Q: The target is calcium and integrin-binding protein 1 from Obtectomera.

Target sequence: MGSSQSYPGLTQDVLEDYASLTYLNKGEILYLMKKFYSIGPEKIQHDFHHRFSREDILSKFHVLENNPFQDRIFSVFSSKNDDCFSFEDLVDLCSAMSAECPAVVKAAWAFRIFDLDGDNQITANDINGIVDRLTLNTKGDNVENCLDQESKRQIAKVILDEIKENARFVRRFGPPEKNCVPWWY

Starting binder: MILKIFTKIFKILIKAGRFNPFIYFFMAMISPSPKLSKVFKKYLFSDDDSENEKKVIKEFKKILEEEIEEE

A: All structures and binding effects discussed here are computed predictions, not experimental measurements.

Q: What does F6N/I30A/F45Y do to the binder?

A: These substitutions fall in helices 1, 2 and 3, respectively. The starting binder has no reliable placement on the target, so its contacts are unknown. The variant underperforms in silico and is also unplaced, leaving no structural explanation.

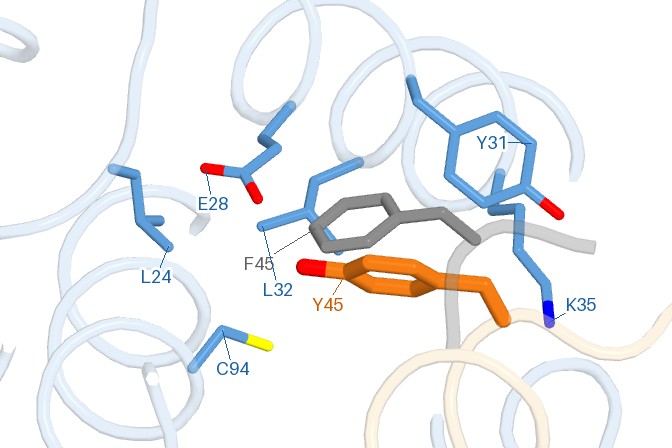
F45Y near target Y31 and L32, with the old side chain gray, the new one orange and target residues blue. These views use one predicted model apiece and draw its polar contacts as dashes; the text goes by what most predictions agree on, which may be fewer bonds.

Q: What about R18K?

A: Binder R18 is a loop residue with no assignable partner. The variant performs about the same in silico. Lysine preserves the positive charge, and the binding mode stays uncertain. The parent sequence is kept.

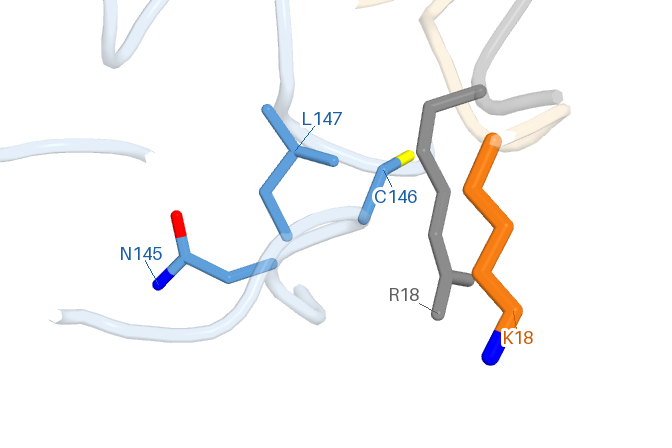
R18K with target N145, C146 and L147.

Q: And I2D, in helix 1?

A: The contacts of binder I2 are likewise unknown. Here the variant underperforms in silico, still without a settled position. Putting a charge on a hydrophobic site may be costly, but no contacts confirm that.

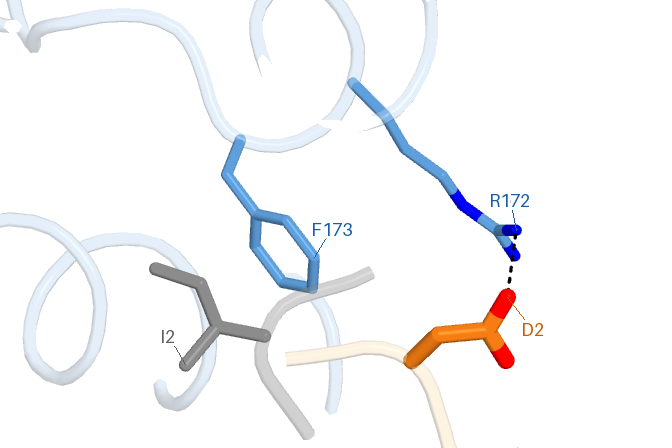
I2D near target R172 and F173, with the old binder laid onto the new pose.

Q: How does F6M/F19P/K41H fare?

A: It alters helix 1, the following loop and helix 3, none with known contacts. This variant outperforms the start in silico and becomes the parent sequence. The binder now has a defined placement, with H41 hydrogen-bonding to target E28 and the A99 backbone and resting against S98 and A99. Binder M6 grazes target W184, while P19 has no lasting partner. Histidine's compact polar ring may anchor helix 3, though the three substitutions share the credit.

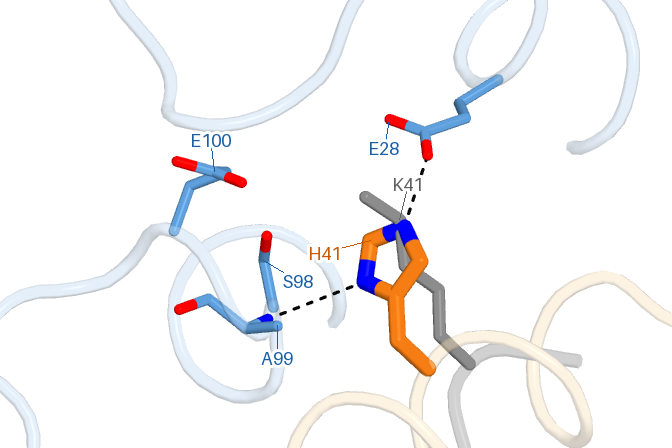
K41H with target E28, S98, A99 and E100.

Q: What happens with K38R/F45L, both in helix 3?

A: Binder K38 only brushes target A99, whereas F45 nestles among target L24, E28, Y31 and L32. The pair underperforms in silico, and the placement becomes unreliable again. Leucine may fill that site less well than an aromatic ring, although the arginine could also contribute.

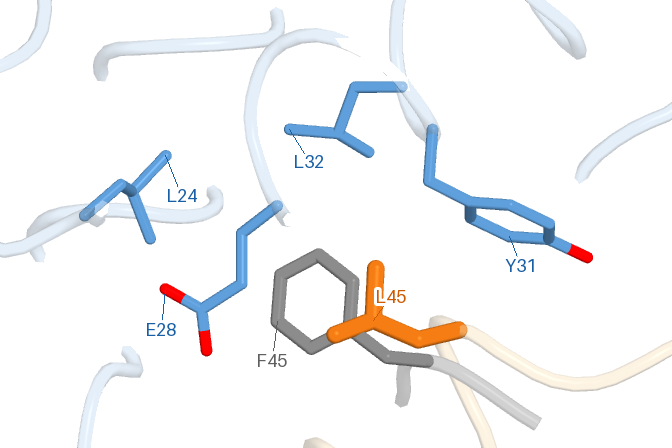
F45L with target L24, E28, Y31 and L32.

Q: And F26M/F45I?

A: Binder F26, in helix 2, lies against target F69 and F114, and F45 occupies the site just described. In silico, the variant underperforms, with no dependable binding mode. Both variants that lost the placement remove the ring at binder position 45, which suggests it matters without isolating its effect.

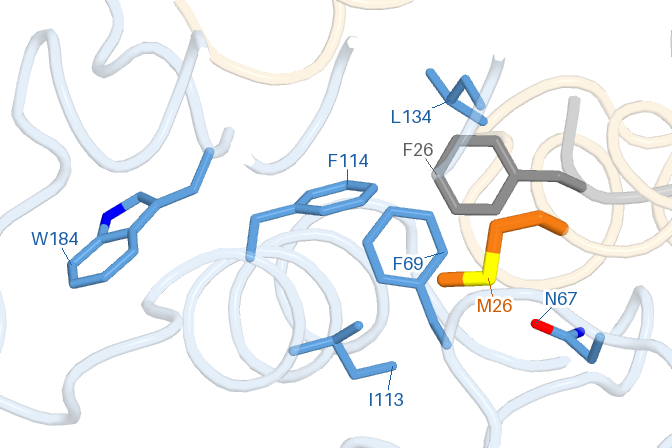
F26M with target F69, I113, F114 and L134.

Q: What does F26A do alone?

A: It removes the ring that meets target F69 and F114. The variant outperforms the parent sequence in silico and replaces it. Binder A26 sits against target P68 and F69. Elsewhere, binder L3 reaches target A103, L44 reaches V63, and D48 forms a salt bridge with K35, while binder I5 leaves target W183. A small side chain probably lets helix 2 settle better, bringing other parts of the binder into contact.

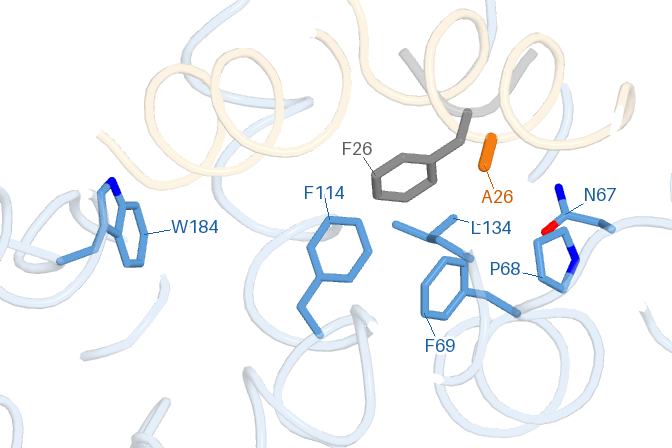
F26A with target P68, F69 and F114.

Q: How about L13T/S37A?

A: Binder L13, in helix 1, contacts target L134, T135, L147 and I155, and S37, in helix 3, contacts target A99. Performance in silico is essentially unchanged, so the parent sequence stays. Binder A37 keeps its partner, but T13 retains only target L134, and binder R18 loses a hydrogen bond to the target's C146 backbone. The contacts do not explain why these losses are tolerated.

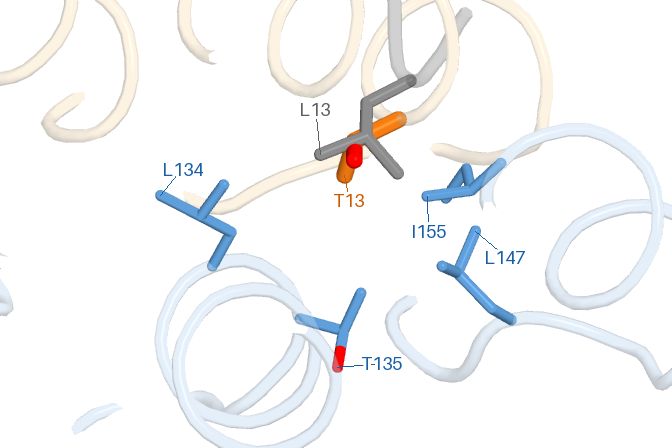
L13T with target L134, T135, L147 and I155.

Q: What comes of M1Q/I30L?

A: Binder M1, at the terminus, skims target E162 and W184, while I30, in helix 2, rests on target A110 and F114. This combination underperforms in silico. Binder Q1 grazes target F173, and L30 keeps A110 but trades F114 for A96, K106 and W109. Binder L3, I5 and K8 each lose a contact. Leucine's different branching may shift the helices, though the glutamine's role cannot be separated.

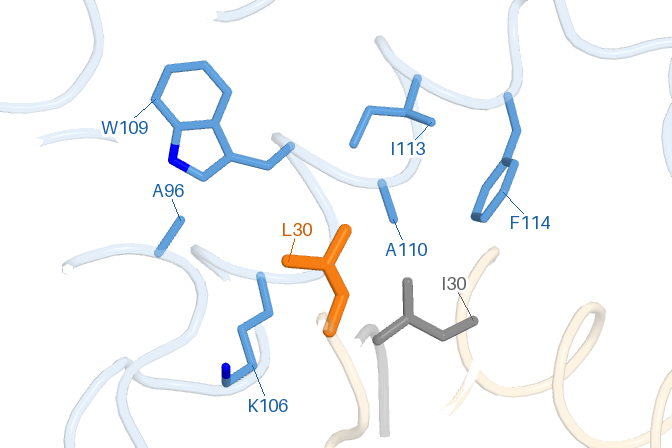
I30L with target A96, K106, W109, A110 and F114.

Q: What about the loop substitutions R18K/P32T?

A: Binder R18 lies along target C146 and L147 and hydrogen-bonds to the C146 backbone, while P32 has no consistent partner. Together the substitutions outperform the parent sequence in silico, and both are carried forward. Binder K18 loses the arginine's contacts, but T32 meets target A103. The binder's S31 backbone gains a hydrogen bond to target K106, and binder D48 gains one to the target's V63 backbone, while L13, A26 and I30 each shed a contact. Removing proline may let the loop fit better. R18K was neutral earlier, but in an unplaced binder, so it may still contribute here.

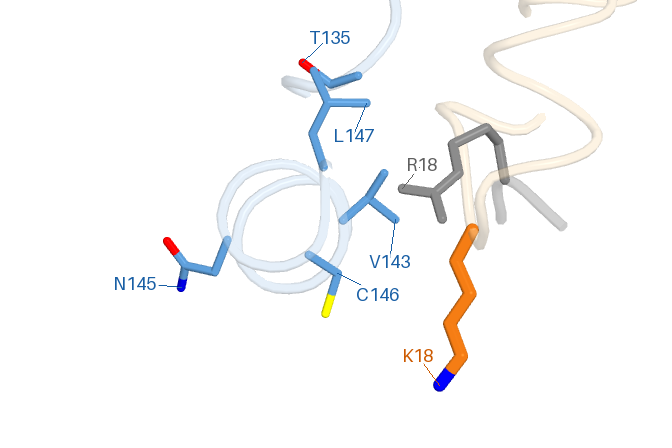
R18K with target N145, C146 and L147.

Q: And H41K/E53R?

A: Binder H41 hydrogen-bonds to target E28, S98 and the A99 backbone. Binder E53, in helix 4, hydrogen-bonds to target H62 and N66. The variant underperforms by a wide margin in silico. Binder K41 makes salt bridges with target E28 and E100, but R53 merely brushes H62, and the bond from binder S31 to target K106 disappears. The new charge pairs apparently cannot make up for the lost hydrogen bonds, and either substitution could be responsible.

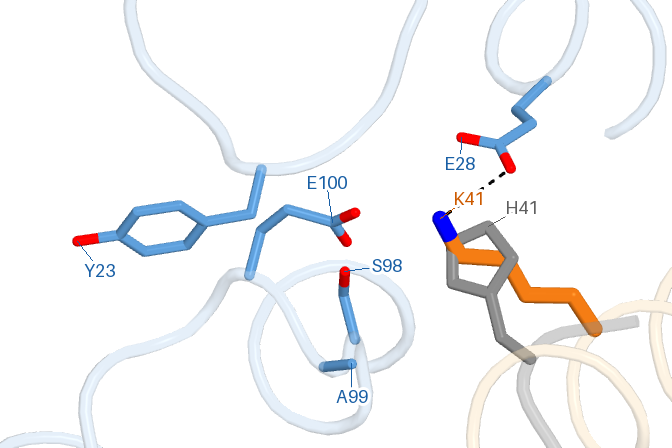
H41K with target E28, S98, A99 and E100.

Q: How does I12F/F40L/E53R compare?

A: Binder I12, in helix 1, touches target S151, Q154 and I155. Binder F40, in helix 3, spans target V63 and M97, and E53 bonds to H62 and N66. The result underperforms in silico. Binder F12 keeps the same partners, L40 retains only target M97, and R53 just grazes H62 and E65. Binder N20 also loses its backbone hydrogen bond with target L134. Reduced packing and a charge reversal are both plausible causes; arginine cannot accept hydrogen bonds as glutamate does.

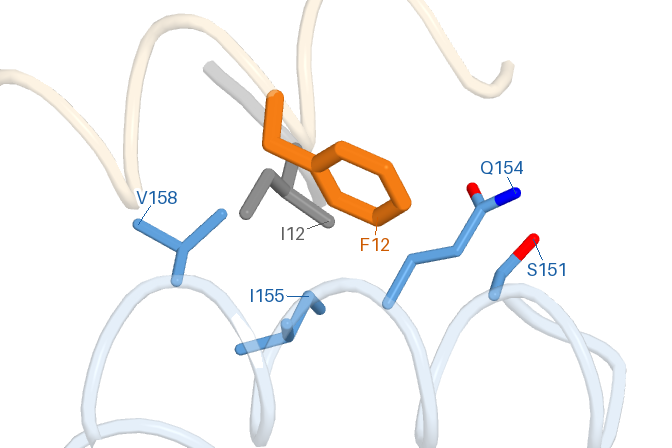
I12F with target S151, Q154, I155 and V158.

Q: What is the effect of F10L?

A: Binder F10, in helix 1, presses against target F114 and L134. With leucine there, the variant underperforms in silico. Binder L10 makes no persistent contact, N20 loses its hold on target L134, and L3 leaves K106. The ring's reach seems necessary to meet this hydrophobic surface and to steady the nearby loop.

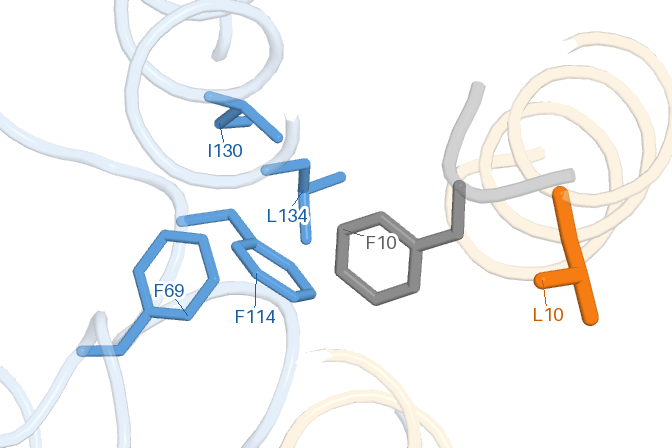
F10L with target F69, F114, I130 and L134.

Q: And F22Y?

A: Binder F22, in the loop before helix 2, lies against target N66 and P68. Tyrosine outperforms it in silico, making this variant the parent sequence. Binder Y22 keeps both partners and adds target T138, while binder M29 gains target F69. The hydroxyl probably suits this fairly polar site by extending the ring's reach, although no hydrogen bond is predicted for it.

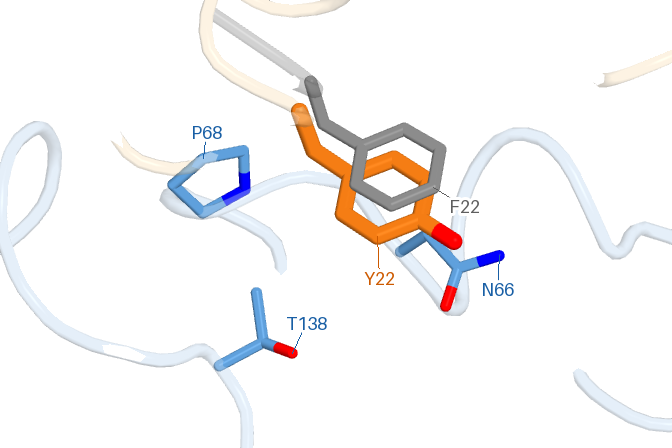
F22Y with target N66, P68 and T138.

Q: What does S37A do by itself?

A: Binder S37 sits against target A99. On this parent sequence, the substitution underperforms in silico. Alanine keeps that contact, but binder H41 loses its packing and hydrogen bond with target A99, and S31 loses its bond to K106. Serine may help position its neighbors. Since S37A was tolerated alongside L13T, any such role appears to depend on the surrounding sequence.

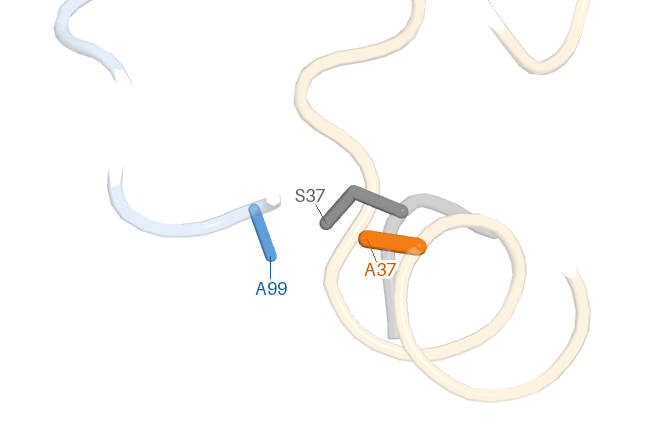
S37A with target A99.

Q: How about L44M?

A: Binder L44, in helix 3, fits against target V63 and M97. The methionine variant underperforms in silico. It keeps V63 but exchanges M97 for C94. Binder H41 loses its packing against target S98 and its bond to the A99 backbone, and binder F10 leaves target F114. The longer, unbranched side chain may nudge helix 3 out of place.

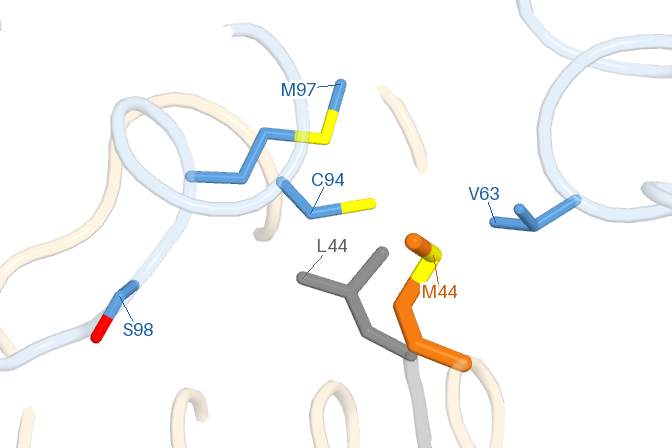
L44M with target V63, C94, M97 and S98.

Q: And S31W?

A: Binder S31, in the loop after helix 2, hydrogen-bonds through its backbone to target K106. In silico, this variant underperforms severely. Binder W31 only grazes K106, and the bond is gone. Binder F10, L13 and N20 also lose contacts with target F114, V131 and L134, respectively. A bulky ring probably distorts the loop, with effects that spread across the interface.

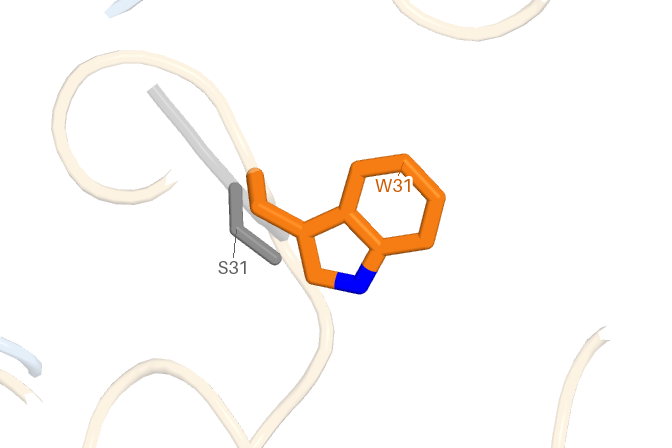
S31W, with no target residue close enough to be drawn.

Q: Which design is best overall?

A: The F22Y variant, which carries F6M/R18K/F19P/F22Y/F26A/K41H/P32T. It far outperforms the start in silico and has a confidently predicted interface.

Final binder: MILKIMTKIFKILIKAGKPNPYIYFAMAMISTSPKLSKVFHKYLFSDDDSENEKKVIKEFKKILEEEIEEE

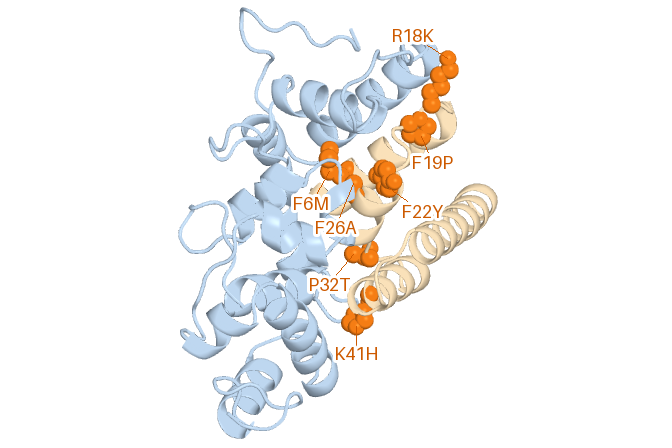
The final complex, with the target pale blue, the binder pale orange and side chains that differ from the start as orange spheres.

Q: What does this target want from a binder?

A: The predictions favor a broad hydrophobic face on helix 1. Binder I2 and L3 cover the area around target A107, M6 and F10 meet F114, and I9, I12 and L13 extend toward I155 and V131. The aromatic ring at binder position 10 has the most direct support.

Around helix 2, they favor a small alanine at binder position 26 against target F69, tyrosine at 22 reaching T138, and I30 against F114. The loops add backbone hydrogen bonds, from binder N20 to target L134 and from the small S31 to K106.

On helix 3, binder F40 and L44 cover target V63 and M97, and F45 lies by Y31 and L32. Binder H41, apparently supported by S37, hydrogen-bonds to target E28, S98 and A99. Acidic side chains finish the interface, with binder D48 at target K35 and E53 at N66.

The predictions argue against tryptophan at binder position 31, phenylalanine at 26, leucine at 10, methionine at 44 and, in the final background, alanine at 37. Removing the ring at 45 or placing a positive charge at 41 or 53 also looks unfavorable, though those substitutions appear only in combination.